# Designing a minibinder for NADH dehydrogenase subunit B7

The target is NADH dehydrogenase [ubiquinone] 1 beta subcomplex subunit 7, from Pentapetalae.

Target sequence: MEVPGSSKKMIATQEEMVAAKVPLGYRDQCAHLLIPLNKCRQAEFFLPWKCEDERHVYEKCEYELVMERMLAMQKIREEEAKAKQNKLQGNGVPLIPKTANA

Starting binder: NEEDKKLTKEEKEERLKILEELEEKAKKLAKENKDSRYLKVAALIKFYKSVVKNLPITKKEFRELLDFSMFLIEDVENGGDILQ

Folding the sequences together gives this model.
């Protein structure tokens, strides 16, 4: 599933992903790198020390998607905190101050 | 580098027990969840046991086999089917 909010574009077409039997949960902006990785893995019997270049490129792409999502969430939280602070500071000026005795 | 050293026979026997337990876990999950994707993982772990038993592999290569096996079980739990 495409990761929302990412600057990365979907490169693999739906037809390519269906033909390569890419599972639905892996059909994101990095799927075009997953297809050659899986082809290599099948040729190398899924030995994990094989296909290192294909794996590195794919994992980098996925890492970048995660990082973009985390940064976007941080920005949203910062904007929400700023809005909350502005509401507390600017909009509640008391009309009648309390004063000490006398 | 210690990681690049080949496993001894004794180290292999020890590690084969770990893979056996993980293979049995995958078979149990397949039965409990009625989900054959776990059987694909179990079959791969069985192949990994053959690799460990029959080929000269390093400590690093074994760690990679184990890490990928655990990753695949977790991936099926999350709805994945990387082995297709």
């Amino acid at each position: 599933m495409e990761v929302p909010g990412s600057s990365k574009k979907m490169i693999a077409t739906q037809e390519e992903m269906v033909a390569a039997k890419v599972p639905l949960g892996y059909r994101d902006q990095c799927a075009h790198l997953l297809i050659p990785l899986n082809k290599c893995r099948q040729a190398e019997f899924f030995l994990p020390w094989k296909c290192e270049d294909e794996r590195h490129v794919y994992e980098k792409c996925e890492y970048e998607l995660v990082m973009e999502r985390m940064l976007a969430m941080q920005k949203i939280r910062e904007e929400e905190a700023k809005a909350k602070q502005n509401k507390l500071q600017g909009n509640g000026v008391p009309l009648i101050p309390k004063t000490a005795n006398a | 580098n210690e990681e690049d050293k080949k496993l001894t026979k004794e180290e292999k026997e020890e590690r084969l027990k770990i893979l056996e337990e993980l293979e049995e876990k995958a078979k149990k999950l397949a039965k409990e969840n009625k989900d054959s994707r776990y059987l694909k993982v179990a079959a791969l772990i069985k192949f990994y046991k053959s690799v460990v038993k029959n080929l000269p592999i390093t400590k690093k290569e074994f760690r990679e086999l184990l890490d990928f096996s655990m990753f695949l079980i977790e991936d099926v739990e999350n709805g994945g089917d990387i082995l297709q």

All structures and binding effects here are computed predictions, not laboratory measurements.

## 1. F47D, E61Y and D81S

Binder F47 rests on target F45, E61 on target W49, and D81 grazes target P23 and Y26. Is a mutant with F47D, E61Y and D81S expected to keep, gain or lose binding?

It is likely to lose a great deal, and the starting design remains the reference. No reliable complex emerges. Trading an aromatic contact for a charge at 47 may hurt, but the three substitutions cannot be separated.

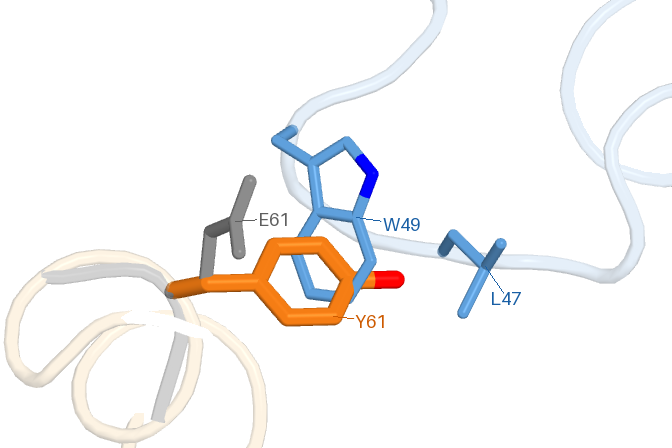
E61Y near target L47 and W49, laid onto the earlier pose, with the old side chain gray, the new one orange and target residues blue. Each close-up shows one of several predicted models, with close polar atoms joined by dashes; only those that persist from model to model count as bonds in the text.

## 2. F68L

F68, in the binder's third helix, lies against target F46 and P48. Should F68L be considered a downgrade?

Yes, a severe predicted downgrade. The mutant finds no dependable binding position. Leucine is still hydrophobic, but probably lacks the broad, flat face that suits these two rings.

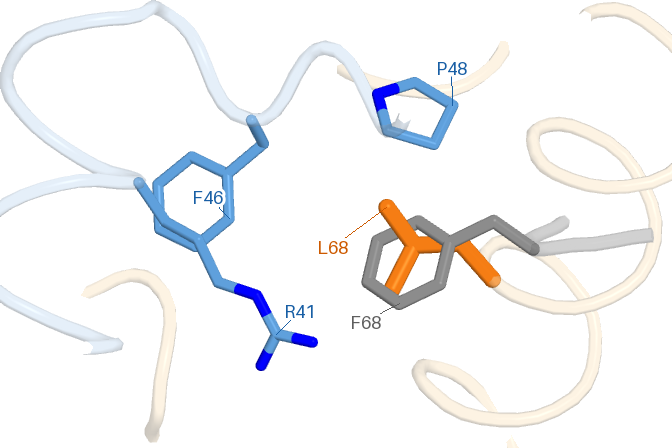
F68L beside target R41, F46 and P48.

## 3. L65G

On the same helix, L65 contacts target P48 and W49. In which direction does L65G push predicted binding?

Sharply downward, leaving the docking uncertain. Glycine removes the hydrophobic side chain and may also loosen the helix.

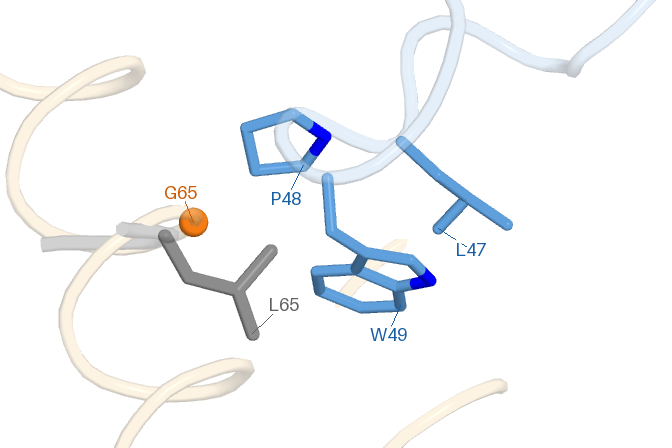
L65G beside target L47, P48 and W49.

## 4. Q84M

The binder's last residue, Q84, hydrogen-bonds to the backbone of target K21. Can Q84M be regarded as beneficial?

Yes, it is predicted to help, and this mutant becomes the reference. Methionine gives up the hydrogen bond and nestles against target K21, P23 and N38. Its flexible, nonpolar chain apparently suits this site better than an amide.

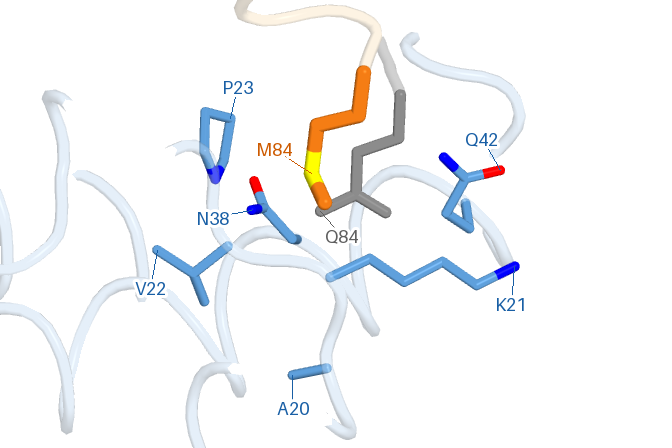
Q84M among target K21, V22, P23 and N38.

## 5. E61R

Binder E61, in the third helix, leans on target W49. Is E61R expected to keep, gain or lose binding?

It is likely to gain, and is carried forward with M84. Arginine touches the same tryptophan, so the contacts alone do not explain the gain, though a positive charge can interact favorably with an aromatic face.

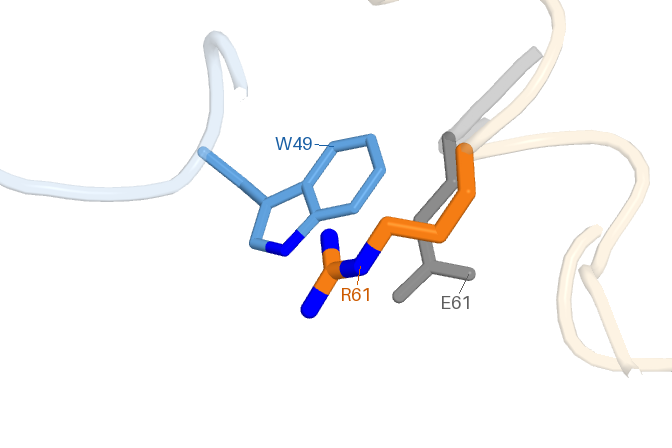
E61R beside target W49.

## 6. L72A, D81I and L83S

Binder L72 has no lasting target contact. In the tail, D81 makes a backbone hydrogen bond to target Y26, and L83 meets target F46. Are L72A, D81I and L83S together a downgrade?

No, a predicted upgrade, and all three join the reference. I81 lies against target Y26 and makes a backbone hydrogen bond to target N38. S83 only brushes target K21, while A72 stays uninvolved. Binder I82 takes up the contact with F46, and binder D75 both packs against and hydrogen-bonds to Y26. The tail seems to fit better, though no single substitution can claim the credit.

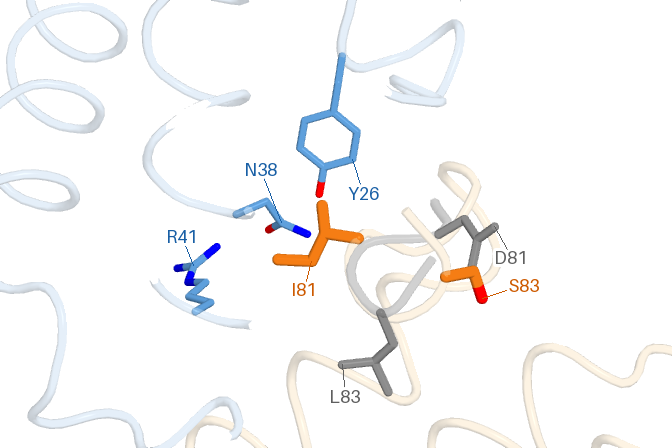
D81I and L83S near target Y26, N38 and R41, with the old binder laid onto the new pose.

## 7. M84Q

Binder M84 now sits among target V22, P23, L34 and N38. Which way does M84Q push predicted binding?

Steeply downward. Glutamine regains its hydrogen bond to the target K21 backbone, but of methionine's partners it keeps only P23. Although binder I81 adds packing against N38, filling this largely nonpolar pocket seems to matter more.

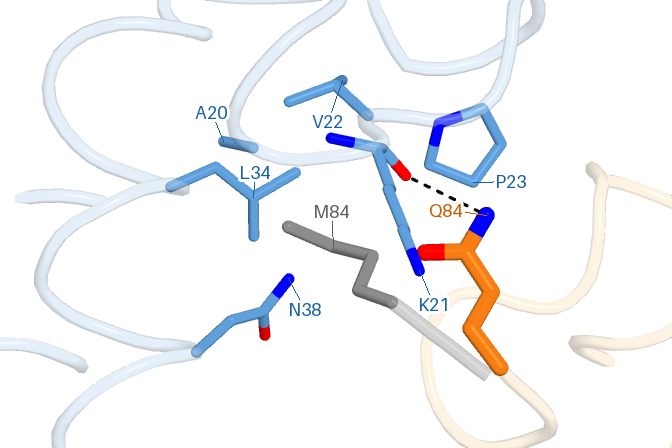
M84Q among target K21, V22, P23, L34 and N38.

## 8. L44Q, V51H and L55K

In the binder's second helix, L44 touches target F46 and V51 skims target L47; loop residue L55 has no stable partner. Can L44Q, V51H and L55K be regarded as beneficial?

No, they are predicted to be inconsequential, and the reference stands. Q44 keeps F46 and hydrogen-bonds to the target F45 backbone. H51 reaches target L47 and W49, binder M84 adds target I35, and K55 remains unengaged. More contacts need not mean a better design.

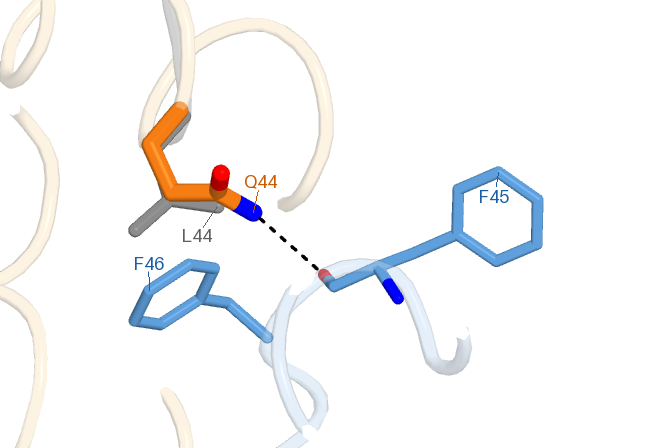
L44Q beside target F45 and F46.

## 9. L44Q

Is L44Q alone, replacing the binder leucine that touches target F46, expected to keep, gain or lose binding?

It is likely to keep it, and is not adopted. The F46 contact survives, and the F45 backbone bond and M84's contact with target I35 reappear. The hydrogen bond may simply offset the cost of placing a polar group there.

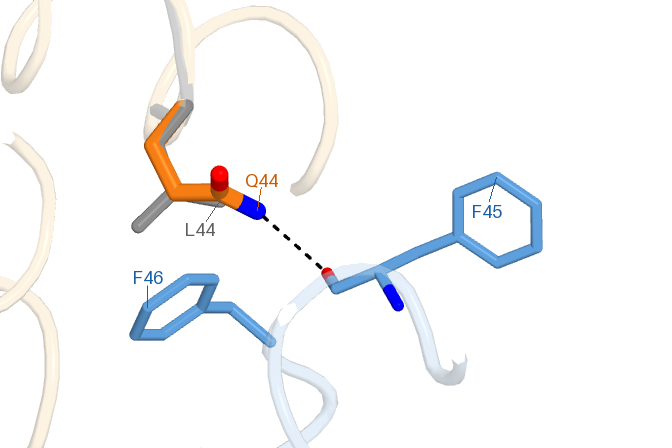
L44Q with target F45 and F46.

## 10. E20K, L44Q and V51H

E20, in the binder's first helix, makes no regular target contact, while L44 meets target F46 and V51 grazes target L47. Is combining E20K, L44Q and V51H a downgrade?

No, essentially a lateral move in the predictions, so the reference is unchanged. Q44 and H51 repeat their contacts from mutant 8, and K20 finds no partner, which may explain the similar result.

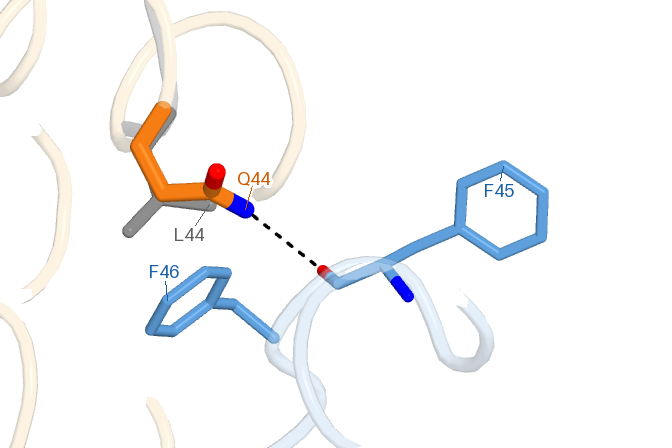
L44Q next to target F45 and F46.

## 11. E21K

Binder E21, also in the first helix, lies clear of the target. Where does E21K push predicted binding?

Nowhere; it stays put, as does the reference. The lysine is equally unengaged, so the charge reversal is probably too remote to matter.

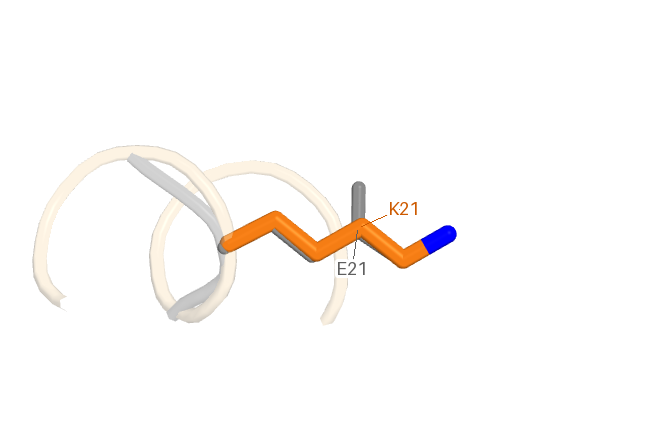
E21K, with no target residue close enough to be drawn.

## 12. I82Y

I82, in the binder's tail, presses on target F46. Can I82Y be regarded as beneficial?

No, it is predicted to be highly detrimental. Tyrosine makes only glancing contact with target R41 and F46, and binder L44 loses F46 too. The larger, polar-tipped ring presumably cannot fit where isoleucine does.

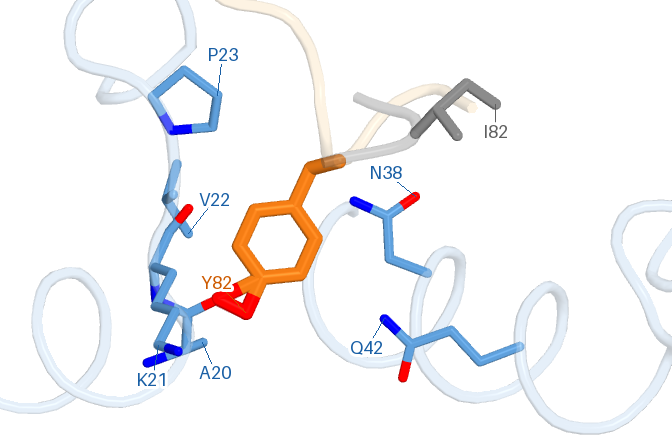
I82Y with target K21, P23, N38 and Q42, the old binder laid onto the new pose.

## 13. E64Q

Binder E64, in the third helix, lies along target P48 and W49. Is E64Q expected to keep, gain or lose binding?

It is likely to keep it, and the reference retains E64. Glutamine preserves both contacts, suggesting that the side chain's shape counts for more than its charge.

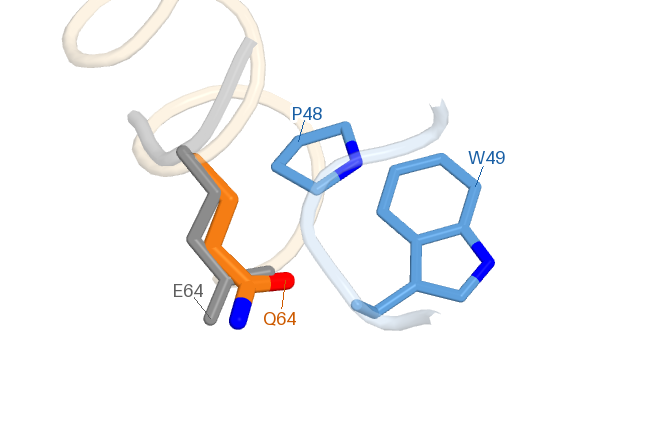
E64Q beside target P48 and W49.

## 14. R61P, L65M and M84A

Binder R61 touches target W49, L65 touches target P48 and W49, and M84 fills the pocket around target V22 and L34. Are R61P, L65M and M84A a downgrade?

Yes, a large predicted one. P61 and M65 keep their partners, but A84 has no lasting contact and binder F68 loses P48. The emptied pocket and a proline straining the helix are both plausible causes.

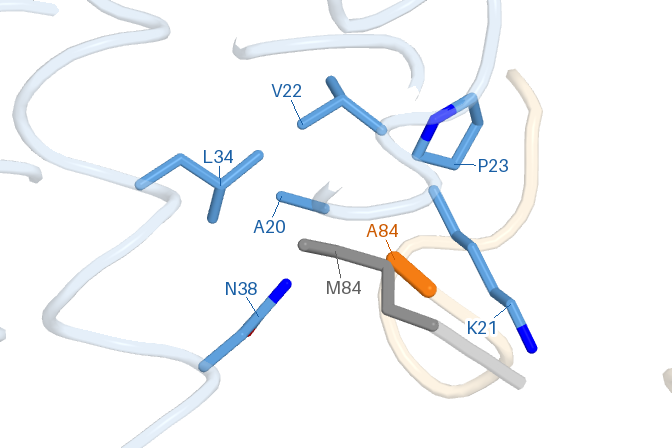
M84A among target V22, P23, L34 and N38.

## 15. I82R

In which direction does I82R, replacing the binder isoleucine on target F46, push predicted binding?

Far downward. The binder shifts, and arginine lies against target Y26 instead. Binder L44 loses F46, I81 loses its packing on Y26, and M84 loses target V22. As with tyrosine, the result suggests that a compact hydrophobic residue here supports the surrounding contacts.

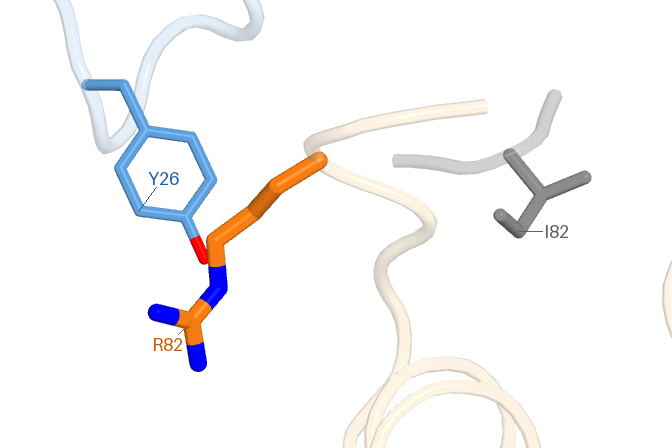
I82R near target Y26, with the old binder laid onto the new pose.

## 16. E64I, I81D and I82M

Binder E64 contacts target P48 and W49, I81 engages target Y26 and N38, and I82 meets target F46. Can E64I, I81D and I82M be regarded as beneficial?

No, they are predicted to be very harmful. No trustworthy complex is found. Altering both tail isoleucines may undo their packing, but E64I could also contribute.

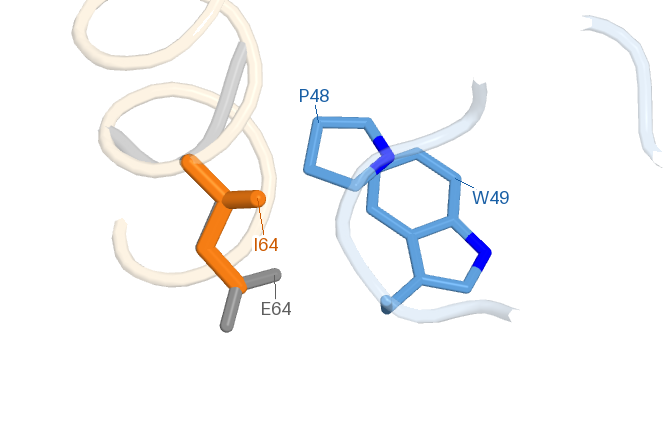
E64I near target P48 and W49, laid onto the earlier pose.

## 17. E64W, D75L and G80V

Binder E64 borders target P48 and W49, D75 packs against and hydrogen-bonds to target Y26, and G80 brushes target P23. Are E64W, D75L and G80V expected to keep, gain or lose binding?

They are likely to lose much of it, and the binder's placement becomes uncertain. Leucine cannot make aspartate's hydrogen bond, tryptophan may crowd the interface, and valine may restrict the tail. Any of these could be responsible.

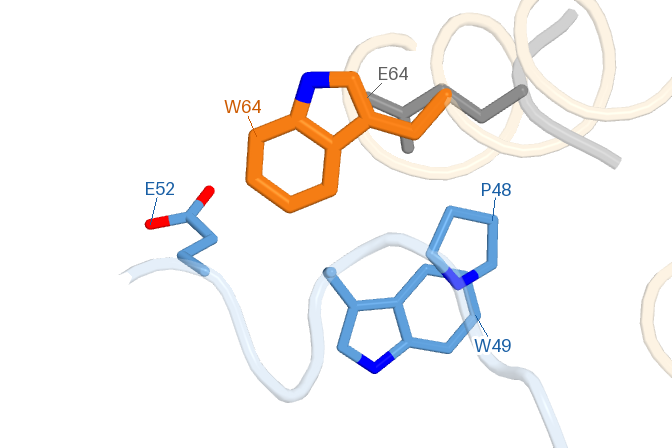
E64W near target P48, W49 and E52.

## 18. V51W, E64A and F68M

Binder V51 skims target L47, E64 contacts target P48 and W49, and F68 spans target F46 and P48. Are V51W, E64A and F68M a downgrade?

Yes, a major predicted downgrade. W51 reaches L47 and W49, but A64 and M68 each keep only P48, and binder D75 no longer packs against target Y26. This fits a need for the ring at 68, without isolating it.

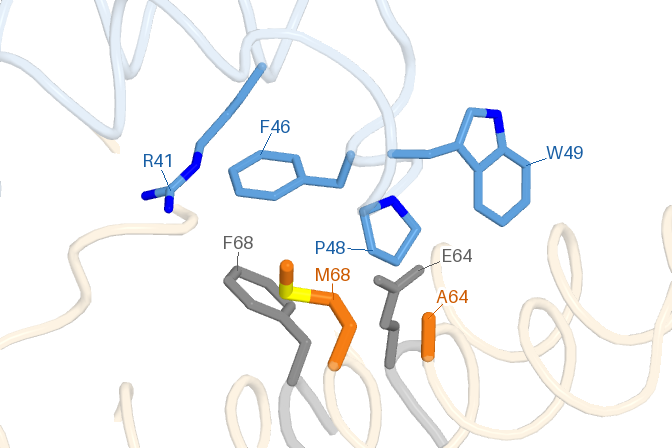
F68M and E64A near target R41, F46, P48 and W49.

## 19. M84H

Binder M84 contacts target V22, P23, L34 and N38. Which way does M84H push predicted binding?

Strongly downward. Histidine hydrogen-bonds to the target K21 backbone and rests on K21 and P23, but misses V22, L34 and N38. Like glutamine, it seems too polar to settle into the pocket.

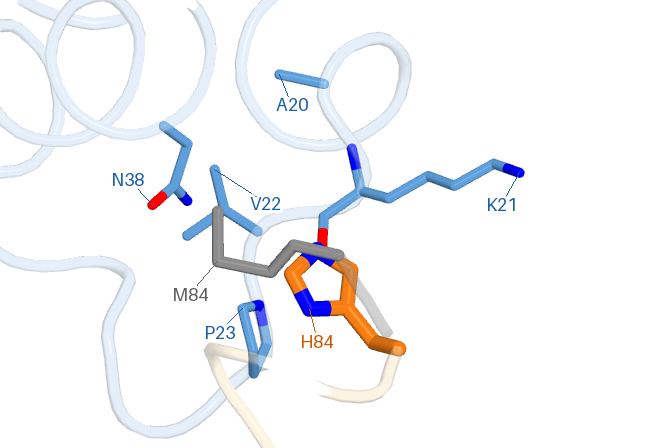
M84H near target K21, V22, P23 and N38.

## What this target wants

The best design is mutant 6, carrying E61R, L72A, D81I, L83S and Q84M. It is predicted to bind far better than the start, with a confidently modelled interface.

Final binder: NEEDKKLTKEEKEERLKILEELEEKAKKLAKENKDSRYLKVAALIKFYKSVVKNLPITKKRFRELLDFSMFAIEDVENGGIISM

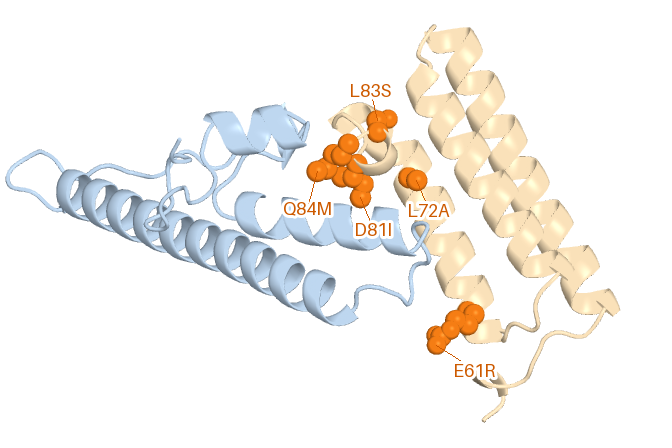
The final complex, with the target pale blue, the binder pale orange and side chains that differ from the start as orange spheres.

The predictions favor covering the target's F45–W49 loop with aromatic F68 and hydrophobic L65, and prefer arginine to glutamate at binder position 61. Binder F47 and Y48 also hold this loop, the latter through a hydrogen bond to the F46 backbone. Position 64 accepts glutamate or glutamine, and 44 leucine or glutamine.

In the tail, they favor compact I82 against target F46 and flexible, nonpolar M84 among target V22, P23, L34 and N38. Binder I81 and D75 engage target Y26, though neither is tested alone.

The predictions argue against losing the ring at 68, glycine at 65, large polar side chains at 82, and trading the packing at 84 for a hydrogen bond. Reversing charges away from the interface offers no expected gain.